User: The target is a DNA-packaging protein from Eubacteriales, possibly just one domain of it, and the binder is an antibody Fv.

Target: MSQVEDIRRALRISNDSLDDEIRDTIDAAVLDLRTAGAGRGDVDALTRMAVKLYARWQFDYRGKGEQYRQAYESLKAALSLCPEYREDDGDG

Starting design: VH: EVQLVESGGGLVKPGGSLRLSCAASGFTFSSYWMSWVRQTPEKRLEWVATISSDGSEKYFPDSVQGRFTISRDNAKNSLYLQMNSLRAEDTAVYYCARNIDLKVFNYFDSWGQGTTVTVSS VL: DIVMTQTPLSLSVTPGQPASISCKSSQSDDPLLLVLGINWYLQKPGQSPQLLIYLGALRFSGVPDRFSGSGSGTDFTLKISRVEAEDVGVYYCLQGLLIPFTFGGGTKVEIK

A model of the two together, with the target as the first chain:
């Protein structure tokens, strides 16, 4: 299952008409996690949950976008402090 | 290192009152939410109260709402639990805990050693 | 209120063997958020509880990598890949998402 299909399911979207926007949203979430220094966990369950929170925030899922924003920011902050998820400042 | 030391436990009759204290050290107390969690004789853990870092928000379960008051003194690095109208079911070991509030998610990353409250005729 | 039900009530484990502890919530309006609100605690004999896992799956500082947490929907699991003598005690799950915060009933782990 593609990550786009996974996020479409998480948003309860029943067709592929928004797949380009979903793909852009996934890319934005991944970039935001990397920028915060939390990019190392790119395929693990917590990183996938972070992308789902980000998407629910951006799409205002069930009108609760602010709650998902706060949850996303909380998870991102925690991951950025966890050695297993931190990217080193290799190019900085 | 984070240290939390509870005091003020003891034996009290039903309907009585007791005030618990928690002395905190090893961290910036005023930056953290704090909680009380109790452990019954049956070893069940029950959340009892939470107070925000500046003391402006206070939360309780229904079982103690109206009977217990939580407070803090950030200048003294101290947390308090005032327990009134005590009942036998309030018998427990009371733990002071540092509550991490990540806006949405809460957990207790540091616990004291506990102080025992016994409510008995 | 969310009721957290732990199973089993007790485990007796041969050293070096895996252990698995289940925690189930009575409800979840938002399974994704609830999973991230799950914590796991260990209370060793004669000690206060200590945090093992938070945000559903993050190990707290100093916790060995043999401990892992997972979950989806209303079902949450703590696994110990190879139980050691120091892992003896009572394990509790906690949901820290919705007030009132509620603990599971505990699972006692012993060495055979």

How does this design sit?

Advisor: All structures and binding effects here come from computer prediction, not laboratory measurement. Numbering runs sequentially along each chain, without an antibody scheme.

The Fv lies across a largely helical surface. In light-chain CDR-L1, L32, L33, V35 and L36 cover the target's M49, L53 and nearby residues, while D30 pairs with its R56. In CDR-L2, A57 and L58 meet the target's L46, and R59 pairs with its E84. Heavy-chain CDR-H3 rests against the target's Q70, A71 and S74.

User: We compare each step with the incumbent, the best design so far. Take light-chain L to Q at position 33, where leucine rests on the target's Q67 and Y68. Will the target be bound less tightly?

Advisor: Yes, far less tightly, by prediction. No reliable pose emerges. Glutamine's polar amide probably cannot replace leucine's hydrophobic contact with the tyrosine.

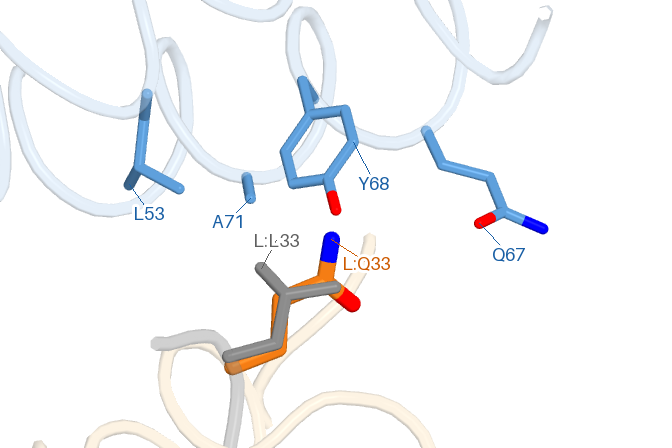
Light-chain L to Q at position 33 near target Q67 and Y68, with the old side chain gray, the new one orange and target residues blue. Each close-up shows one of several predicted models, with close polar atoms joined by dashes; the discussion ignores those that don't recur across predictions.

User: Try light-chain L to K at position 36 and L to F at position 55. L36 contacts the target's M49, L53 and L75, while L55 grazes its L46, L75 and A78. Are these tolerated without loss of affinity?

Advisor: No, predicted affinity drops sharply, and the pose becomes uncertain. Burying a charge among hydrophobic residues is probably costly, though the bulkier phenylalanine may contribute.

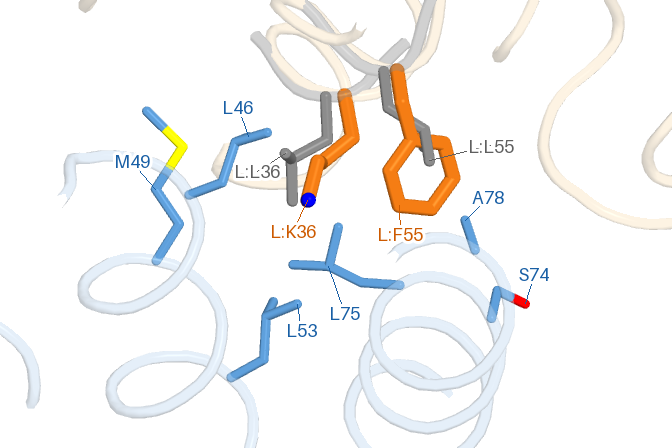
Light-chain L to K at position 36 and L to F at position 55, overlaid on the earlier pose near target M49, L53 and L75.

User: Would light-chain L to Y at position 36, on that same patch, and R to E at position 59, the partner of target E84, disrupt binding?

Advisor: Yes, modelled binding is badly disrupted, with no dependable placement. Tyrosine may crowd the patch and glutamate may repel E84, but their effects cannot be separated.

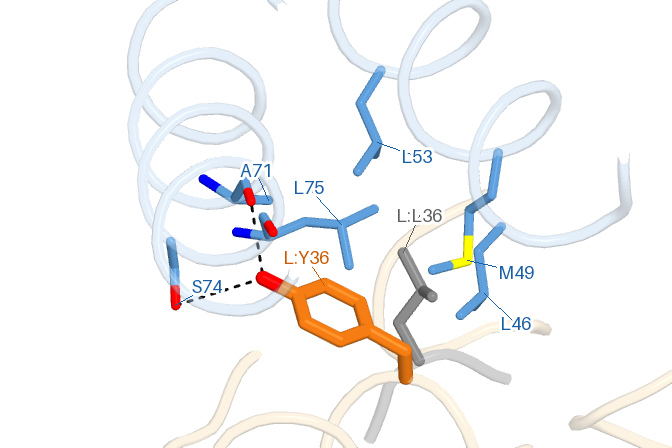
Light-chain L to Y at position 36 near target M49, L53 and L75.

User: Take light-chain L to M at position 32 and R to G at position 59. L32 touches the target's M49, K52, L53 and R56, and R59 bridges to its E84. How would engagement change?

Advisor: It weakens in the prediction. Methionine keeps leucine's partners, while glycine loses contact. That points toward the missing salt bridge, although methionine could also fit less well.

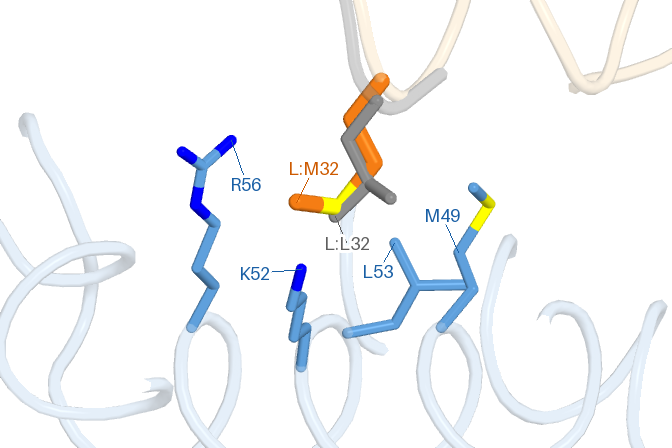
Light-chain L to M at position 32 beside target M49, K52, L53 and R56.

User: What happens to affinity with light-chain G to L at position 56 and I to R at position 99? Neither old residue consistently touches the target.

Advisor: Predicted affinity rises, and both edits enter the incumbent. L56 reaches the target's M49, while R99, in CDR-L3, stays off the interface. Extra hydrophobic contact is a plausible reason, but neither edit is tried alone.

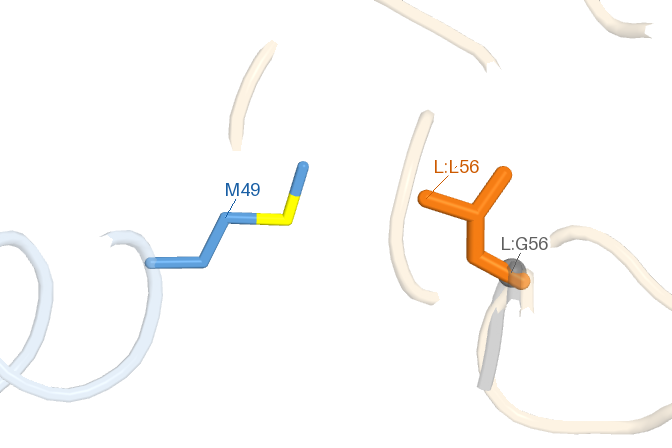
Light-chain G to L at position 56 beside target M49.

User: Light-chain D30 forms a salt bridge with the target's R56, and both hydrogen-bonds to and leans on its Y68. Will D to G at position 30 loosen binding?

Advisor: Yes, the computed binding is much looser. Glycine makes no lasting contact. This lone edit suggests that the carboxylate anchors CDR-L1, though glycine's flexibility may add to the loss.

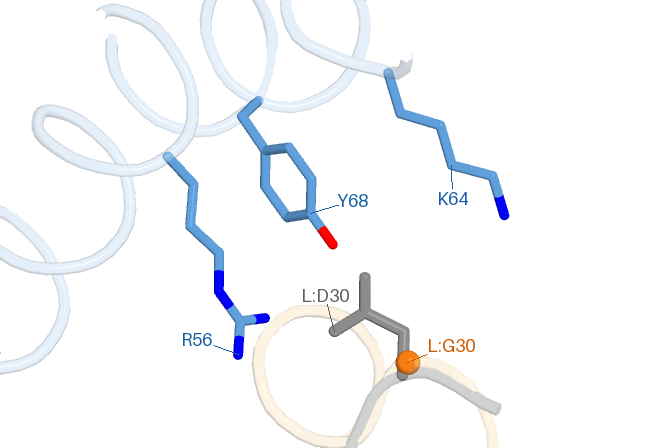
Light-chain D to G at position 30 near target R56 and Y68.

User: Is heavy-chain K to V at position 103 tolerated? In the incumbent, the lysine lies against the target's Q70.

Advisor: Yes, predicted affinity is about unchanged, and the incumbent stays. Valine still meets Q70, while light-chain L58 slips off the target's A78. The lysine's charge seems dispensable.

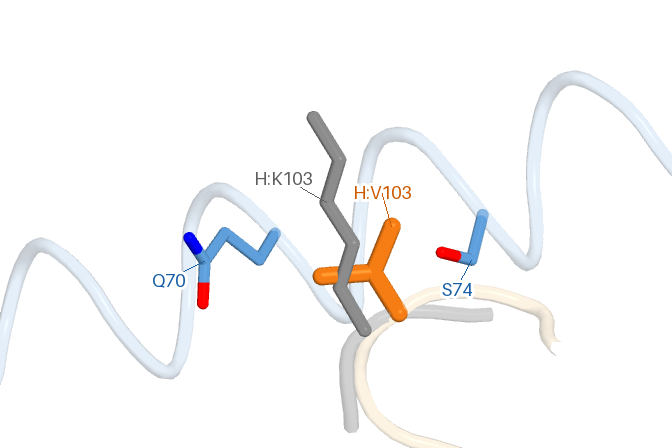
Heavy-chain K to V at position 103 near target Q70 and S74.

User: Would heavy-chain W to Y at position 33 and light-chain L to E at position 98 disrupt binding? These sit in CDR-H1 and CDR-L3, without stable target contacts.

Advisor: No, they enhance predicted binding, and both join the incumbent. Neither new residue settles against the target, so contacts do not explain the gain.

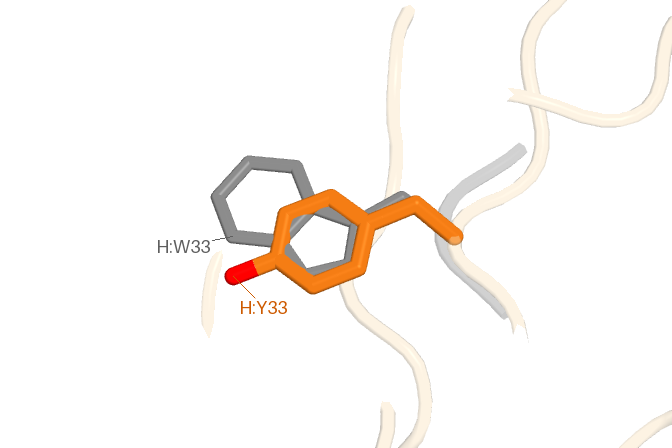
Heavy-chain W to Y at position 33, with no target residue close enough to draw.

User: Take heavy-chain K to T at position 103 and light-chain L to K at position 58. K103 meets the target's Q70, and L58 its L46, A78 and C82. How would engagement change?

Advisor: It is predicted to weaken greatly, with no trustworthy pose. Since position 103 accepts the similarly shaped valine, the likelier cause is the charge placed on L58's hydrophobic patch.

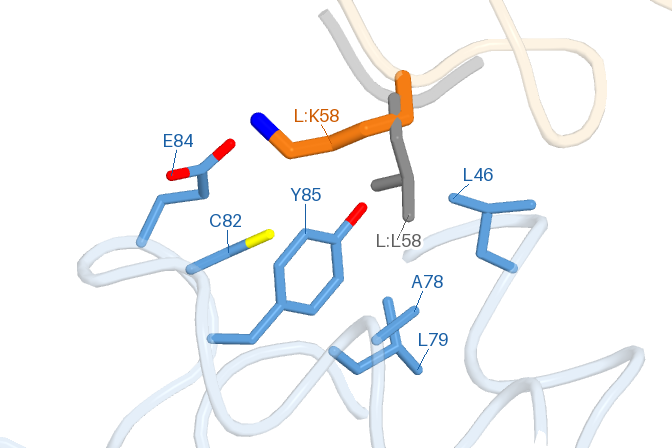
Light-chain L to K at position 58 near target L46, A78 and C82.

User: Consider heavy-chain L to R at position 102 and light-chain Y to F at position 54. L102 touches the target's S74 and hydrogen-bonds to it through the backbone, while Y54, in the framework, brushes its C82. What happens to affinity?

Advisor: Predicted affinity falls. R102 still touches S74 but loses the hydrogen bond, and F54 loses contact. Light-chain L58 gains the target's L79 and Y85, while L56 loses a contact with its L46. The missing bond may matter, but either edit could be responsible.

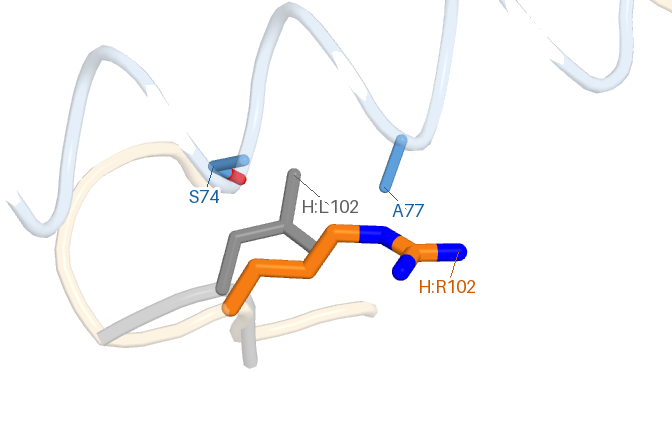
Heavy-chain L to R at position 102 near target S74 and A77.

User: Try light-chain L to V at position 33 and V to Y at position 35. L33 covers the target's Q67 and Y68, and V35 its M49. Will binding be less tight?

Advisor: Yes, it is expected to be far less tight, and no convincing pose appears. Valine may be too short at 33, tyrosine too bulky at 35, or both.

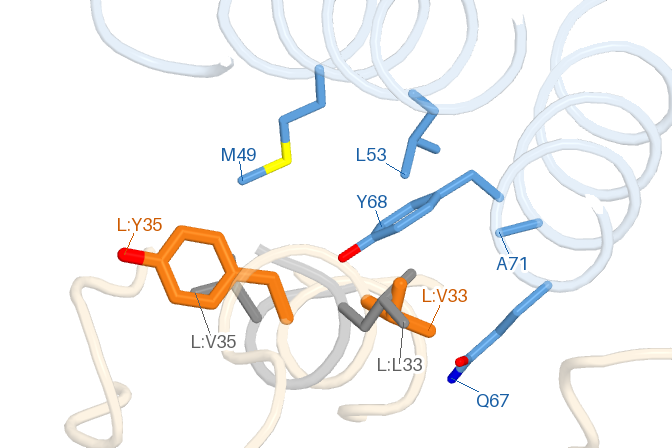
Light-chain L to V at position 33 and V to Y at position 35 near target M49, Q67 and Y68.

User: Is light-chain P to E at position 31 tolerated? This CDR-L1 proline has no regular target partner.

Advisor: Yes, modelled affinity stays about level, so the incumbent stands. Glutamate finds no partner either, and the loop apparently manages without proline's rigidity.

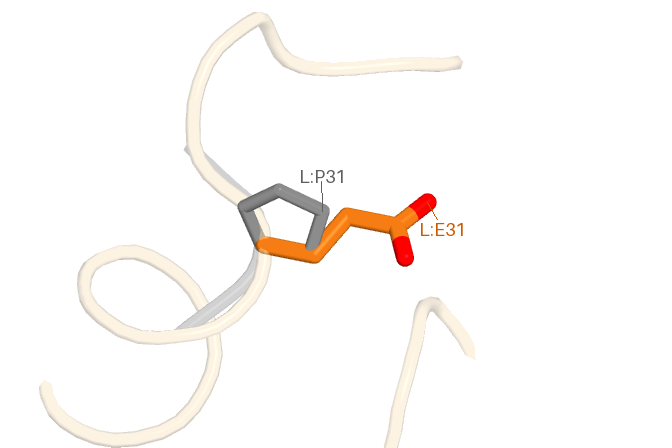
Light-chain P to E at position 31, with no target residue within drawing range.

User: Would heavy-chain V to L at position 104 and light-chain D to S at position 30 disrupt binding? V104 contacts the target's Q67, Q70 and A71, and D30 its R56 and Y68.

Advisor: Yes, predicted binding suffers severely. L104 keeps valine's partners, but S30 only skims the target's Q67. Heavy-chain L102 and K103 lose packing against target S74 and Q70, and light-chain L32 leaves target M49. Given the glycine result, the lost carboxylate is the leading suspect.

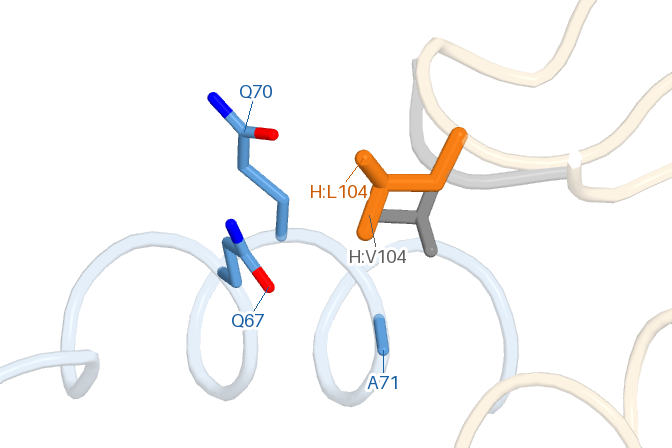
Heavy-chain V to L at position 104 near target Q67, Q70 and A71.

User: Take heavy-chain L to Q at position 102 and light-chain L to I at position 32. L102 holds the target's S74, and L32 spans its M49, K52, L53 and R56. How would engagement change?

Advisor: Computed engagement weakens. Q102 preserves both the hydrogen bond and the packing, but I32 retains only R56. Light-chain L56 leaves the target's L46 and M49, while heavy-chain F105 gains its S74 and light-chain L58 its L79. Isoleucine branches nearer the backbone and may fit poorly, though glutamine could share responsibility.

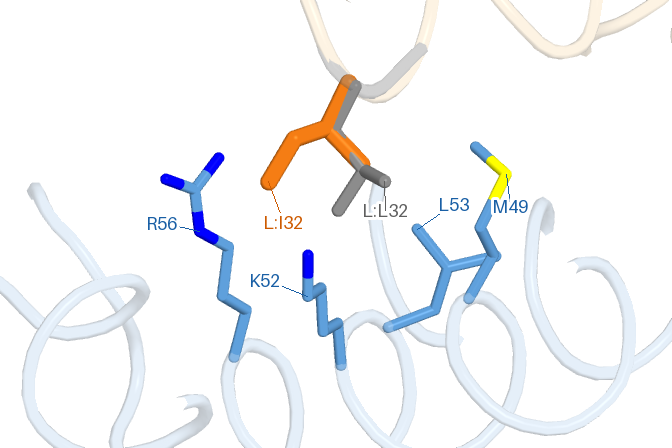
Light-chain L to I at position 32 near target M49, K52, L53 and R56.

User: What happens to affinity with light-chain V to H at position 35 and L to K at position 36? Both old residues touch the target's M49, and L36 also meets its L53 and L75.

Advisor: Predicted affinity falls steeply, leaving the pose unresolved. Lysine at 36 again accompanies a large loss, consistent with a buried charge, but histidine's share is unknown.

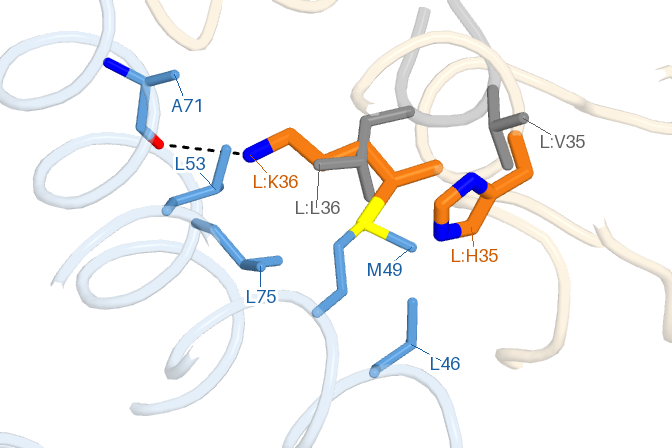
Light-chain V to H at position 35 and L to K at position 36 near target M49, L53 and L75.

User: Will light-chain F to A at position 60 loosen binding? This CDR-L2 phenylalanine has no persistent target contact.

Advisor: No, predicted binding is about equally tight, and the incumbent remains. Alanine also stays clear, so the ring seems to contribute little.

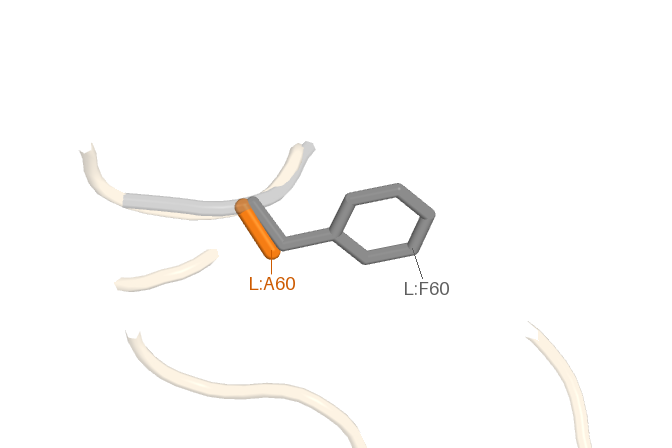
Light-chain F to A at position 60, with no target residue near enough to show.

User: Is light-chain V to Q at position 35, where valine rests on the target's M49, tolerated without loss of affinity?

Advisor: Yes, and predicted affinity even improves, making this the incumbent. Q35 still touches M49, so the contacts do not explain the gain. Perhaps its flexible side chain lies along the methionine with the amide facing water.

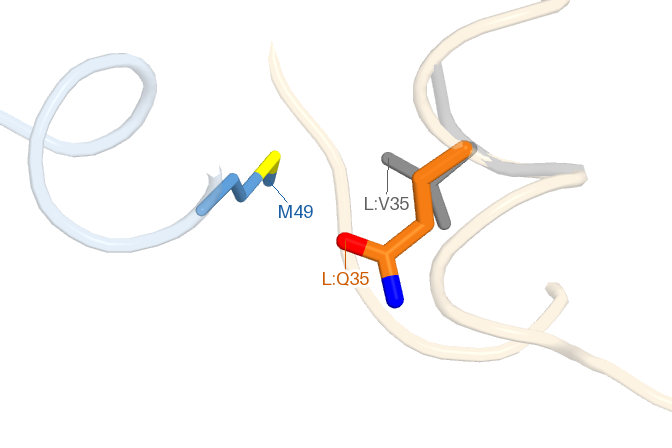
Light-chain V to Q at position 35 beside target M49.

User: Which design comes out best overall?

Advisor: This incumbent, predicted to bind far better than the start, with a confidently modelled interface. It carries heavy-chain Y33 and light-chain Q35, L56, E98 and R99.

Final design: VH: EVQLVESGGGLVKPGGSLRLSCAASGFTFSSYYMSWVRQTPEKRLEWVATISSDGSEKYFPDSVQGRFTISRDNAKNSLYLQMNSLRAEDTAVYYCARNIDLKVFNYFDSWGQGTTVTVSS VL: DIVMTQTPLSLSVTPGQPASISCKSSQSDDPLLLQLGINWYLQKPGQSPQLLIYLLALRFSGVPDRFSGSGSGTDFTLKISRVEAEDVGVYYCLQGLERPFTFGGGTKVEIK

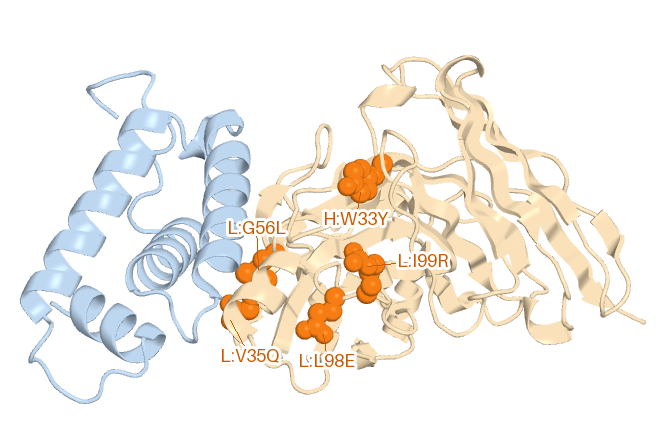
The whole final complex, with the target pale blue, the binder pale orange and side chains that differ from the start as orange spheres.

User: What does this target want from a binder?

Advisor: The predictions favor light-chain leucines on its hydrophobic surface: L32 and L36 around target M49 and L53, L33 on target Y68, and L56 and L58 around target L46, with glutamine at 35 beside target M49. They also favor complementary charges, with light-chain D30 facing target R56 and R59 facing target E84. Heavy-chain L102, V104 and F105 cover the target's Q70 to S74 stretch, with a backbone hydrogen bond from L102 to S74.

The clearest light-chain changes to avoid are removing the carboxylate at 30 and putting glutamine at 33. Paired edits also caution against lysine at 36 or 58, rings at 35 or 36, isoleucine at 32 and losing the arginine at 59. Light-chain positions 31 and 60 and heavy-chain position 103 appear more forgiving.